Mutating a minibinder against a Roseateles VRR-NUC domain protein

The binder covered a patch of strands, loops and helix edges on a VRR-NUC domain-containing protein from Roseateles. On this surface, a tryptophan, a phenylalanine and a methionine lay among glycine-containing loops and charged side chains. All structures and binding effects described here were computed, not measured, and may be mistaken.

Target sequence: MTDGFENCVCKLLEAEGYWVRRGVRVNLTQDEKRAIGKTSAPRPIVDLVALHFGRNELLALEAKSYADTPGVKLAQMQEEHEVPAGRFKLFTSERYRTVVLERLKQDLIEGGMANAQSTLTLGLLAGKVNQGQSQAIRDLMAARGWLFWSPDDVKAKMAALQD

Starting sequence of the 70-residue minibinder: DEEDYEEFIEVMEKNLESSNIKELKNVIDFQPSRKEGVKKSKLSEKSKKRLNKKMDELIKRYEKLLKEKQ

This is the structural model for those sequences.
Amino acid sequence: MTDGFENCVCKLLEAEGYWVRRGVRVNLTQDEKRAIGKTSAPRPIVDLVALHFGRNELLALEAKSYADTPGVKLAQMQEEHEVPAGRFKLFTSERYRTVVLERLKQDLIEGGMANAQSTLTLGLLAGKVNQGQSQAIRDLMAARGWLFWSPDDVKAKMAALQD
Amino acid sequence: DEEDYEEFIEVMEKNLESSNIKELKNVIDFQPSRKEGVKKSKLSEKSKKRLNKKMDELIKRYEKLLKEKQ
């Protein structure tokens, strides 16, 4: 109730025509769990999954205020981890990203919410970015083909929606 | 669950009038997959029938608009 960032970005996504699911658990198989390095952690959870059926587009989004931190740092997004670790595993571990996103898409197909032609885009919707780093993070995300909304992006989108 | 599918239907209704031809075709083409997903769900047979009826009615509206735009 007191943290409105996730609610805000959900409203923005809905205004853009997406159906938004929160806290989506990804049902890894035993083989897939082994593929990401034998962690016995609970099922991966994607903060938001947004579906645009007209465009046949899926978004897999990490969406956090980051209010309790100095904000997202470029260095955190540039790390490469063979064994998935940290807050940004989907962005920093290719193995984790590939396995989780492929399973997510298959789970959505099984549920009738996607098909083989659906595109799936990874993204980060950030409530706070470390001072001075928004453009560098934006450039990194664009080079990787990942969606990025900075705090300023969210503010601008909210202003546009209210007008 | 059933509320999830109701919310989905609401989104599709809201998107209808702003959809271009490609988007209308994509939504229509999804219908067999959506029905299969509902069939495999844990919903009651009554809920499955009701949701399928709502989806069929919605798709008819998409098909009508597609014809008007072509």

On the binder's first helix, Y5, F8 and M12 lay against the target's W19, F53 and M113, while D4 formed a salt bridge with target R21. On its second helix, E23, N26, V27 and F30 met the target loops around G54 and A114. Each variant was compared with the parent sequence, meaning the best design up to that point. Mutations always refer to the binder.

Upon R34->F, the complex with the target was predicted to form far more readily. Both side chains, on the second helix, only grazed target G112, so direct contact did not explain the gain. Elsewhere, binder D4 settled against target W19, binder Y5 hydrogen-bonded to the backbone of target G111, and binder E7 traded its proximity to the like-charged target E14 for a hydrogen bond to target W19. Binder N26 and F30 lost some packing. Replacing a charge with an aromatic ring may have adjusted how the helices sat. The mutation was carried forward.

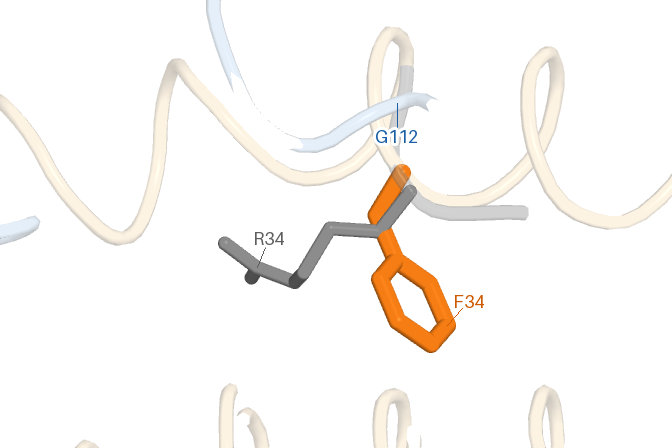
R34->F beside target G112, with the old side chain in gray, the new one in orange and the target in blue. Each close-up shows one of several predicted models, with close polar atoms joined by dashes; the text follows the consensus of the predictions, so the two can differ.

When K14->Y was modeled, the complex was destabilized. The lysine, on the first helix, had hydrogen-bonded to the backbone of target E14, whereas tyrosine only brushed target E14 and A15. Binder E7 also lost its hydrogen bond to target W19. A flexible amine probably reached that backbone more easily than a rigid ring could. K14 was retained.

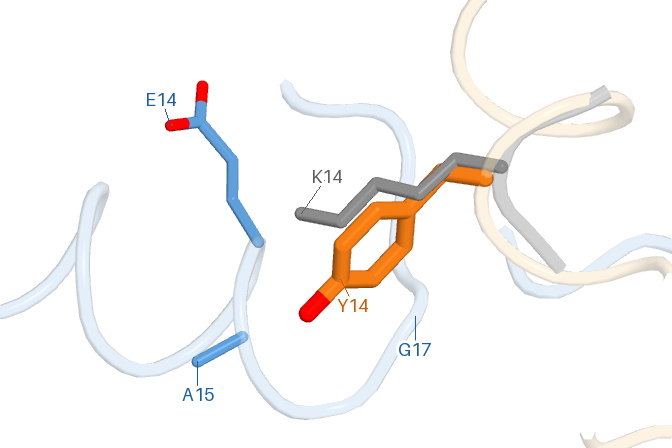
K14->Y with target E14, A15 and G17.

D4->S was probably a neutral change, according to the prediction. Serine stayed against target W19 but gave up the salt bridge to target R21, which suggests that this charge pair near the start of the first helix contributed little. Salt bridges exposed to water often do. The parent sequence was unchanged.

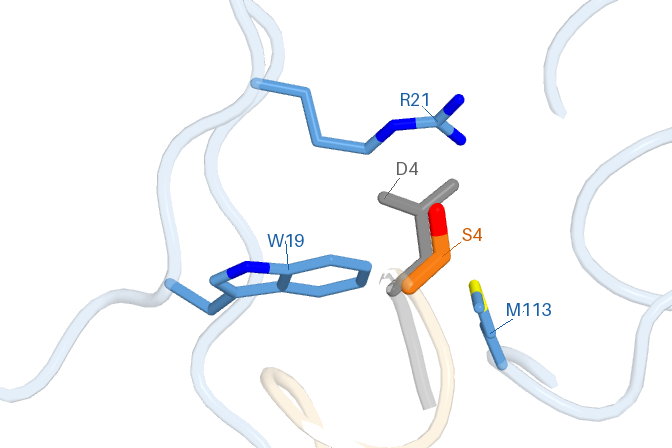
D4->S with target W19, R21 and M113.

Carrying F8->Y, the binder was expected to bind like the parent sequence. The ring remained on target F53, and the tyrosine added contact with target M113 and a hydrogen bond to the backbone of target G112. A hydroxyl must shed water to enter an interface, and that cost may have offset the new bond. The mutation was not adopted.

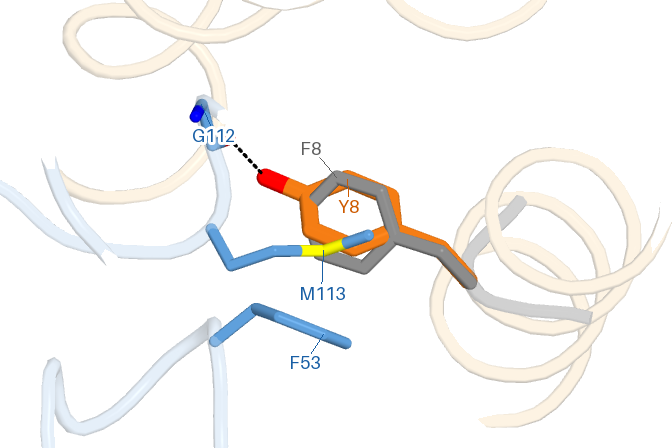
F8->Y with target F53, G112 and M113.

Upon V11->L, the modeled complex formed far less readily. Leucine touched target W19 and F53 just as valine had, but its neighbors on the first helix suffered: binder E7 lost its packing against target W19, and binder N15 lost its hydrogen bond to the backbone of target G17. The longer side chain probably propped the helix away from the surface. V11 stayed.

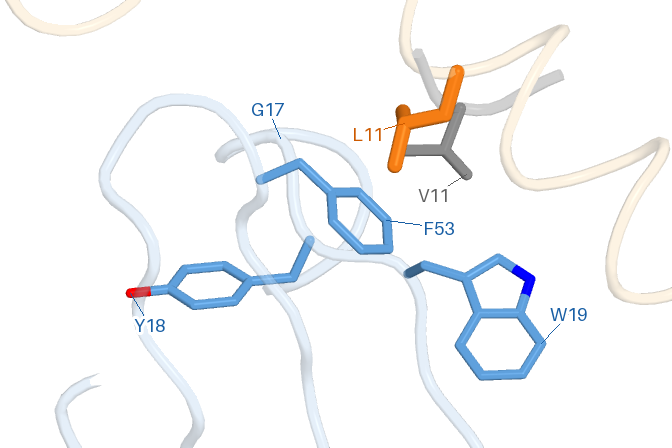
V11->L with target G17, Y18, W19 and F53.

When F30->H was modeled, the complex was stabilized. Phenylalanine had rested along the target loop from G112 to N115. Histidine stayed against target A114 and N115 and hydrogen-bonded to target N115 and the backbone of target G112. Meanwhile, binder E7 switched from target W19 to a salt bridge with target R21. The smaller ring may have fitted this loop more comfortably, although size and polarity changed together. H30 entered the parent sequence.

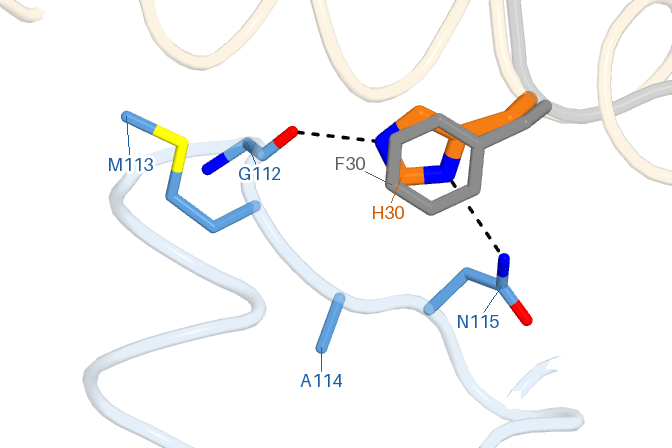
F30->H with target G112, M113, A114 and N115.

F8->M probably made a better binder, by the computed comparison. In this parent sequence, phenylalanine contacted target F53 and M113, and methionine reached target W19 as well. Binder E7 returned from target R21 to W19, and target M113 gained contact with binder H30 while losing it with binder Y5. A flexible, unbranched side chain plausibly followed this hydrophobic surface better than a flat ring. M8 was carried forward.

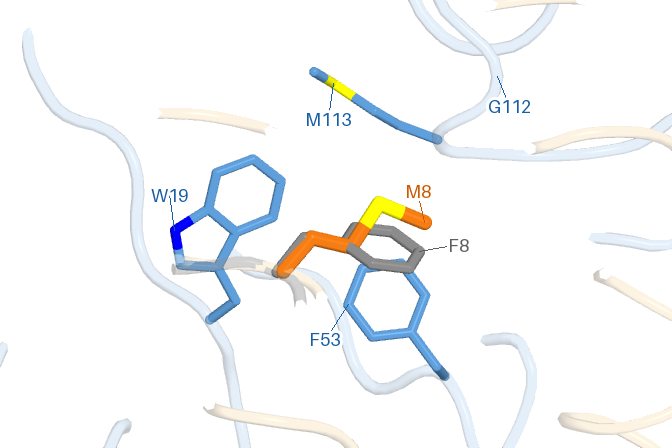
F8->M with target W19, F53, G112 and M113.

Carrying G37->A, the binder was predicted to bind far worse than the parent sequence. The glycine, on the second helix, had skimmed target E110, G111 and G112. The variant could not be placed reliably on the target, so its contacts were unknown. One possibility is that the helix passed too close here to admit even a methyl group. G37 was kept.

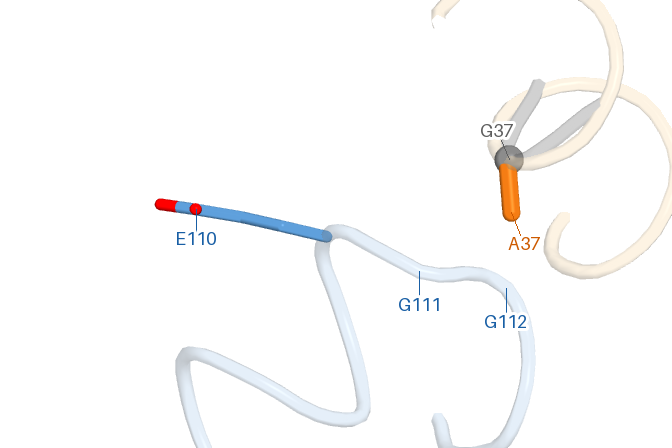
G37->A laid onto the parent sequence's pose, with target E110, G111 and G112.

Upon E7->I, the complex was predicted to form about as readily. Isoleucine preserved the packing against target W19 but could not make glutamate's hydrogen bond to it. Either that bond was worth little or nonpolar contact with the indole ring made up for it. E7 remained.

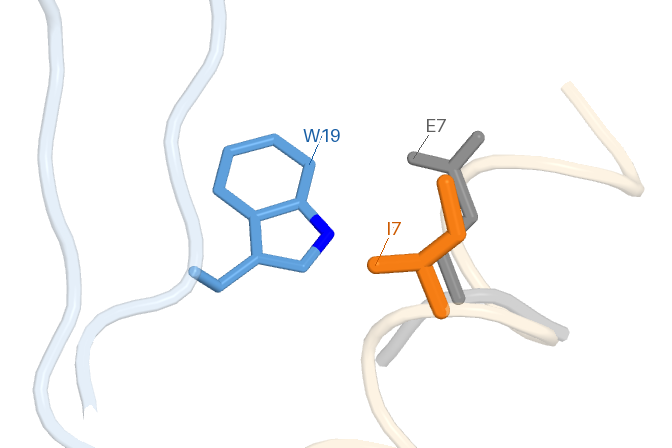
E7->I with target W19.

When S33->N was modeled, the complex was essentially unaffected. Serine and asparagine both made only glancing contact with target G112, A114 and N115. Exchanging small polar residues at this loosely engaged spot on the second helix apparently offered the target nothing new, and S33 stayed.

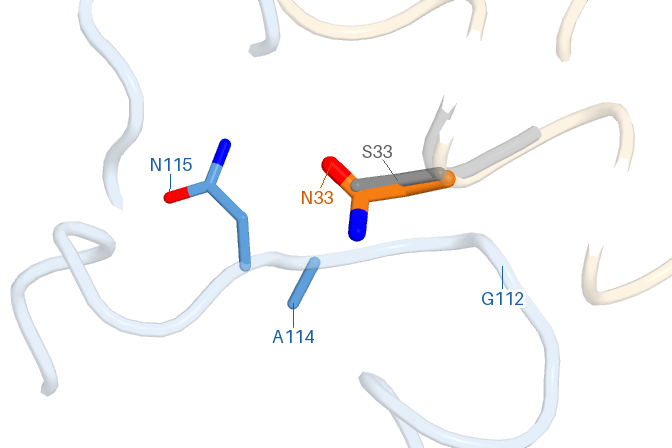
S33->N with target G112, A114 and N115.

N26->T was computed to be a probably neutral mutation. Threonine lost asparagine's hydrogen bond to the backbone of target G54 but lay against target G54 and N56. Nearby, binder E23 exchanged packing against target R55 for a salt bridge with it. These small gains and losses may have balanced, and the mutation was set aside.

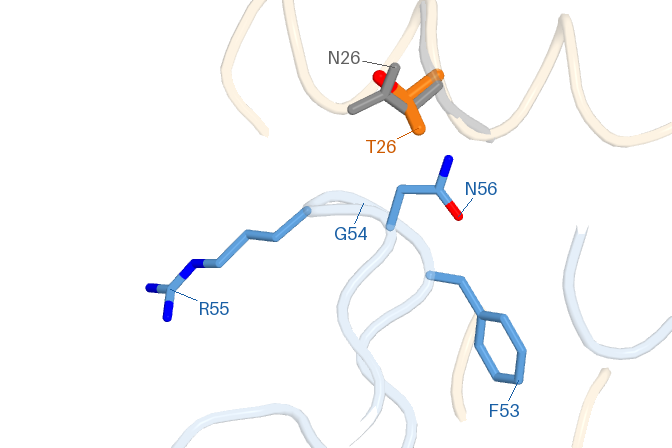
N26->T with target F53, G54, R55 and N56.

Carrying E23->D, the binder was predicted to bind much like the parent sequence. The shorter acid still touched target G54 but no longer lay against target R55. That contact therefore seemed dispensable, although the value of the negative charge itself went untested. E23 was retained.

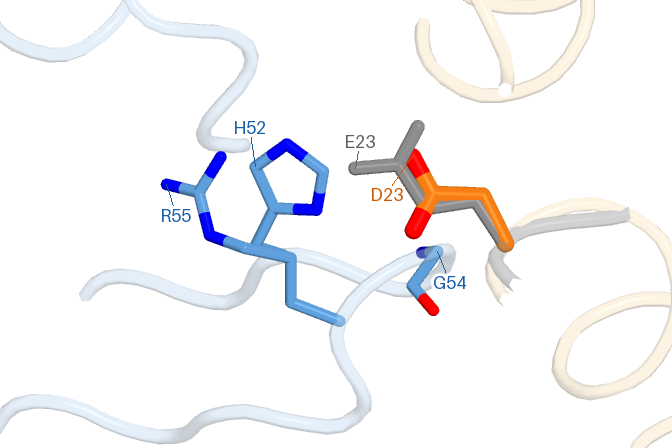
E23->D with target H52, G54 and R55.

Upon F34->R, which restored the starting residue, the complex was expected to form far less readily. Phenylalanine had only light contact with target G112, yet with arginine no dependable binding arrangement emerged. The preference for phenylalanine thus held with binder M8 and H30 present, though the contacts did not account for it. F34 stayed.

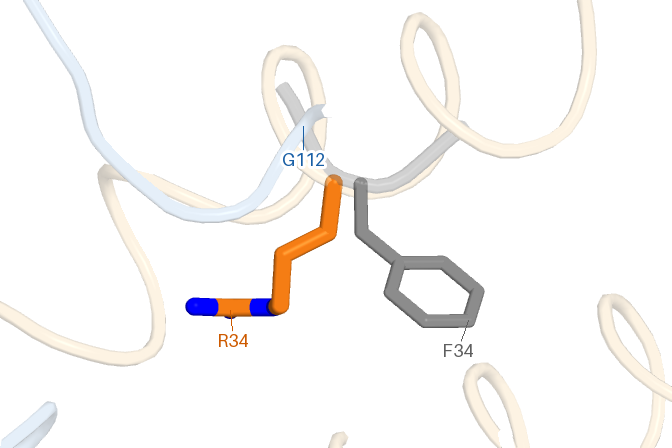
F34->R laid onto the parent sequence's pose, with target G112.

When F34->D was modeled, the complex was strongly destabilized. The binder adopted a different pose, in which the aspartate grazed target P42 instead of G112. Since a long positive side chain and a short negative one both fared poorly, this position may favor hydrophobic bulk, perhaps to support the binder's own helices. F34 was again kept.

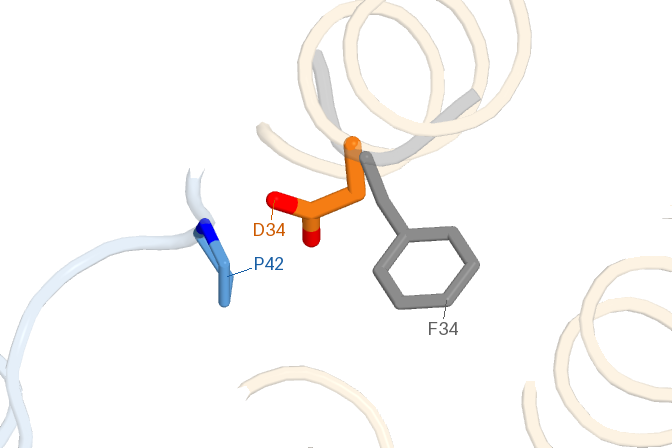
F34->D with target P42, the old binder laid onto the new pose.

E6->Y probably made no difference to predicted binding. Neither residue held a steady contact with the target, although the adjacent binder Y5 came to rest on target M113. An aromatic ring presumably had little to offer from a first-helix position that did not engage the surface. The parent sequence stood.

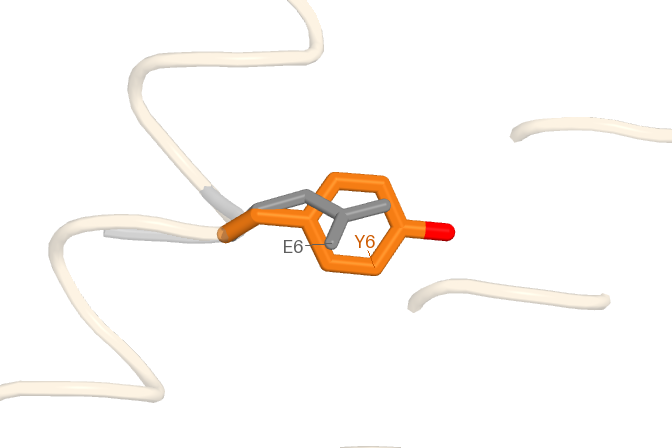
E6->Y, with no target residue close enough to be drawn.

Carrying S33->Y, the binder was expected to bind about as well as the parent sequence. Tyrosine made firmer contact with target N115 than serine had, and binder N26 gained contact with target N56. With serine, asparagine and tyrosine all faring alike, position 33 looked like a tolerant site at the rim. The mutation was not carried forward.

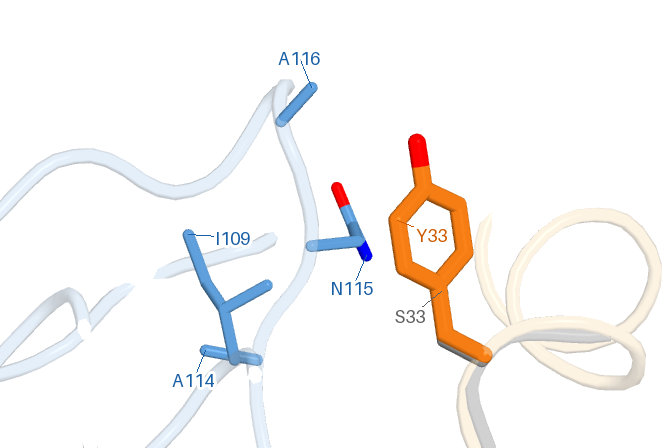
S33->Y with target I109, A114, N115 and A116.

Upon K40->F, the complex was predicted to form far less readily. The lysine, on the second helix, had only just reached target E110, and the variant's placement was too uncertain to interpret. Opposite charges attract without tight packing, so the loss of that attraction may have mattered, as might the added ring. The contacts alone did not settle the cause. K40 remained.

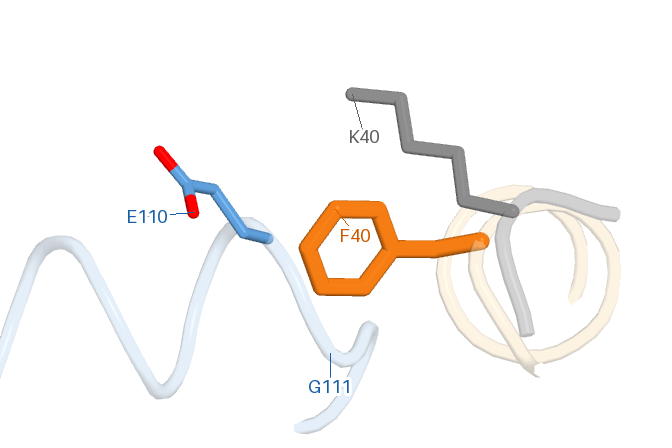
K40->F laid onto the parent sequence's pose, with target E110 and G111.

When H30->L was modeled, the complex was about as stable as before. Leucine gave up the hydrogen bond to the backbone of target G112 and nestled against target F53, A114 and N115, while binder Y5, V11 and N26 gained packing. The hydrogen bond was therefore apparently replaceable. Histidine and leucine are both smaller than phenylalanine, so fit may have counted for more than polarity. H30 was kept.

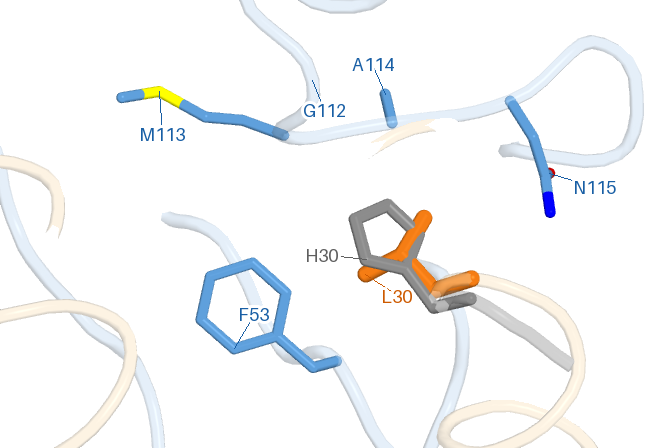
H30->L with target F53, G112, M113, A114 and N115.

M8->W probably gave a far worse binder, according to the prediction. Tryptophan touched target W19, F53 and M113, as methionine had, but binder E7 lost its packing against target W19. The bulky indole may have crowded the site, since having the same neighbors does not guarantee the same fit. M8 was retained.

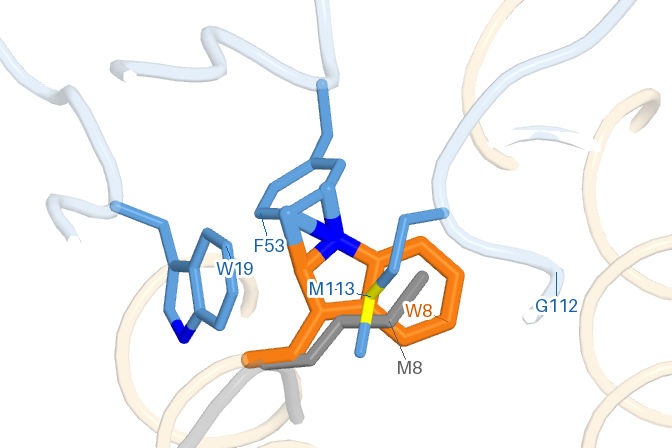
M8->W with target W19, F53, G112 and M113.

The best design overall carried F8->M/F30->H/R34->F. It was predicted to bind far better than the starting sequence, and its interface was modeled with confidence.

Final sequence: DEEDYEEMIEVMEKNLESSNIKELKNVIDHQPSFKEGVKKSKLSEKSKKRLNKKMDELIKRYEKLLKEKQ

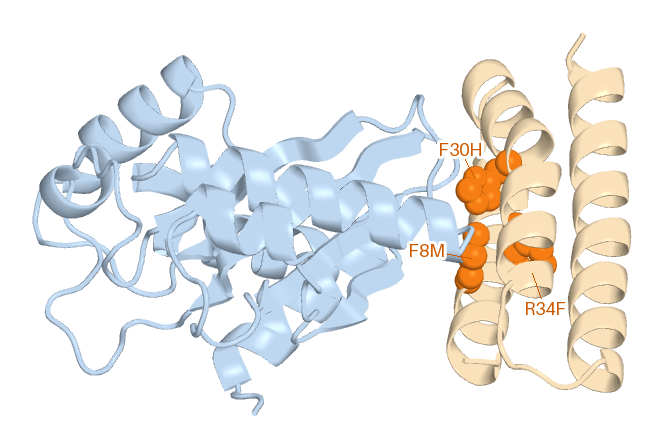
The whole final complex, with the target in pale blue, the binder in pale orange and the side chains that differ from the start as orange spheres.

Against this target, the predictions favored a closely fitted hydrophobic center, with binder M8, V11, M12 and V27 covering target W19, F53 and M113. Size mattered there. Binder position 8 did best with flexible methionine, less well with phenylalanine or tyrosine and poorly with tryptophan, while position 11 strongly preferred valine to leucine. Around that center, binder Y5, N15, N26 and H30 hydrogen-bonded to the backbone of target glycines. Such bonds were not always needed, since threonine served at position 26 and leucine matched histidine at position 30, where a medium-sized side chain seemed preferred.

The predictions also favored lysine at binder position 14 and, despite their faint contacts, phenylalanine at 34, glycine at 37 and lysine at 40. Binder positions 4, 6, 7, 23 and 33 tolerated the substitutions tried without benefiting from them. The changes to avoid, by these predictions, were extra bulk at 8, 11 or 37, a charge at 34, and an aromatic ring in place of the lysine at 14 or 40.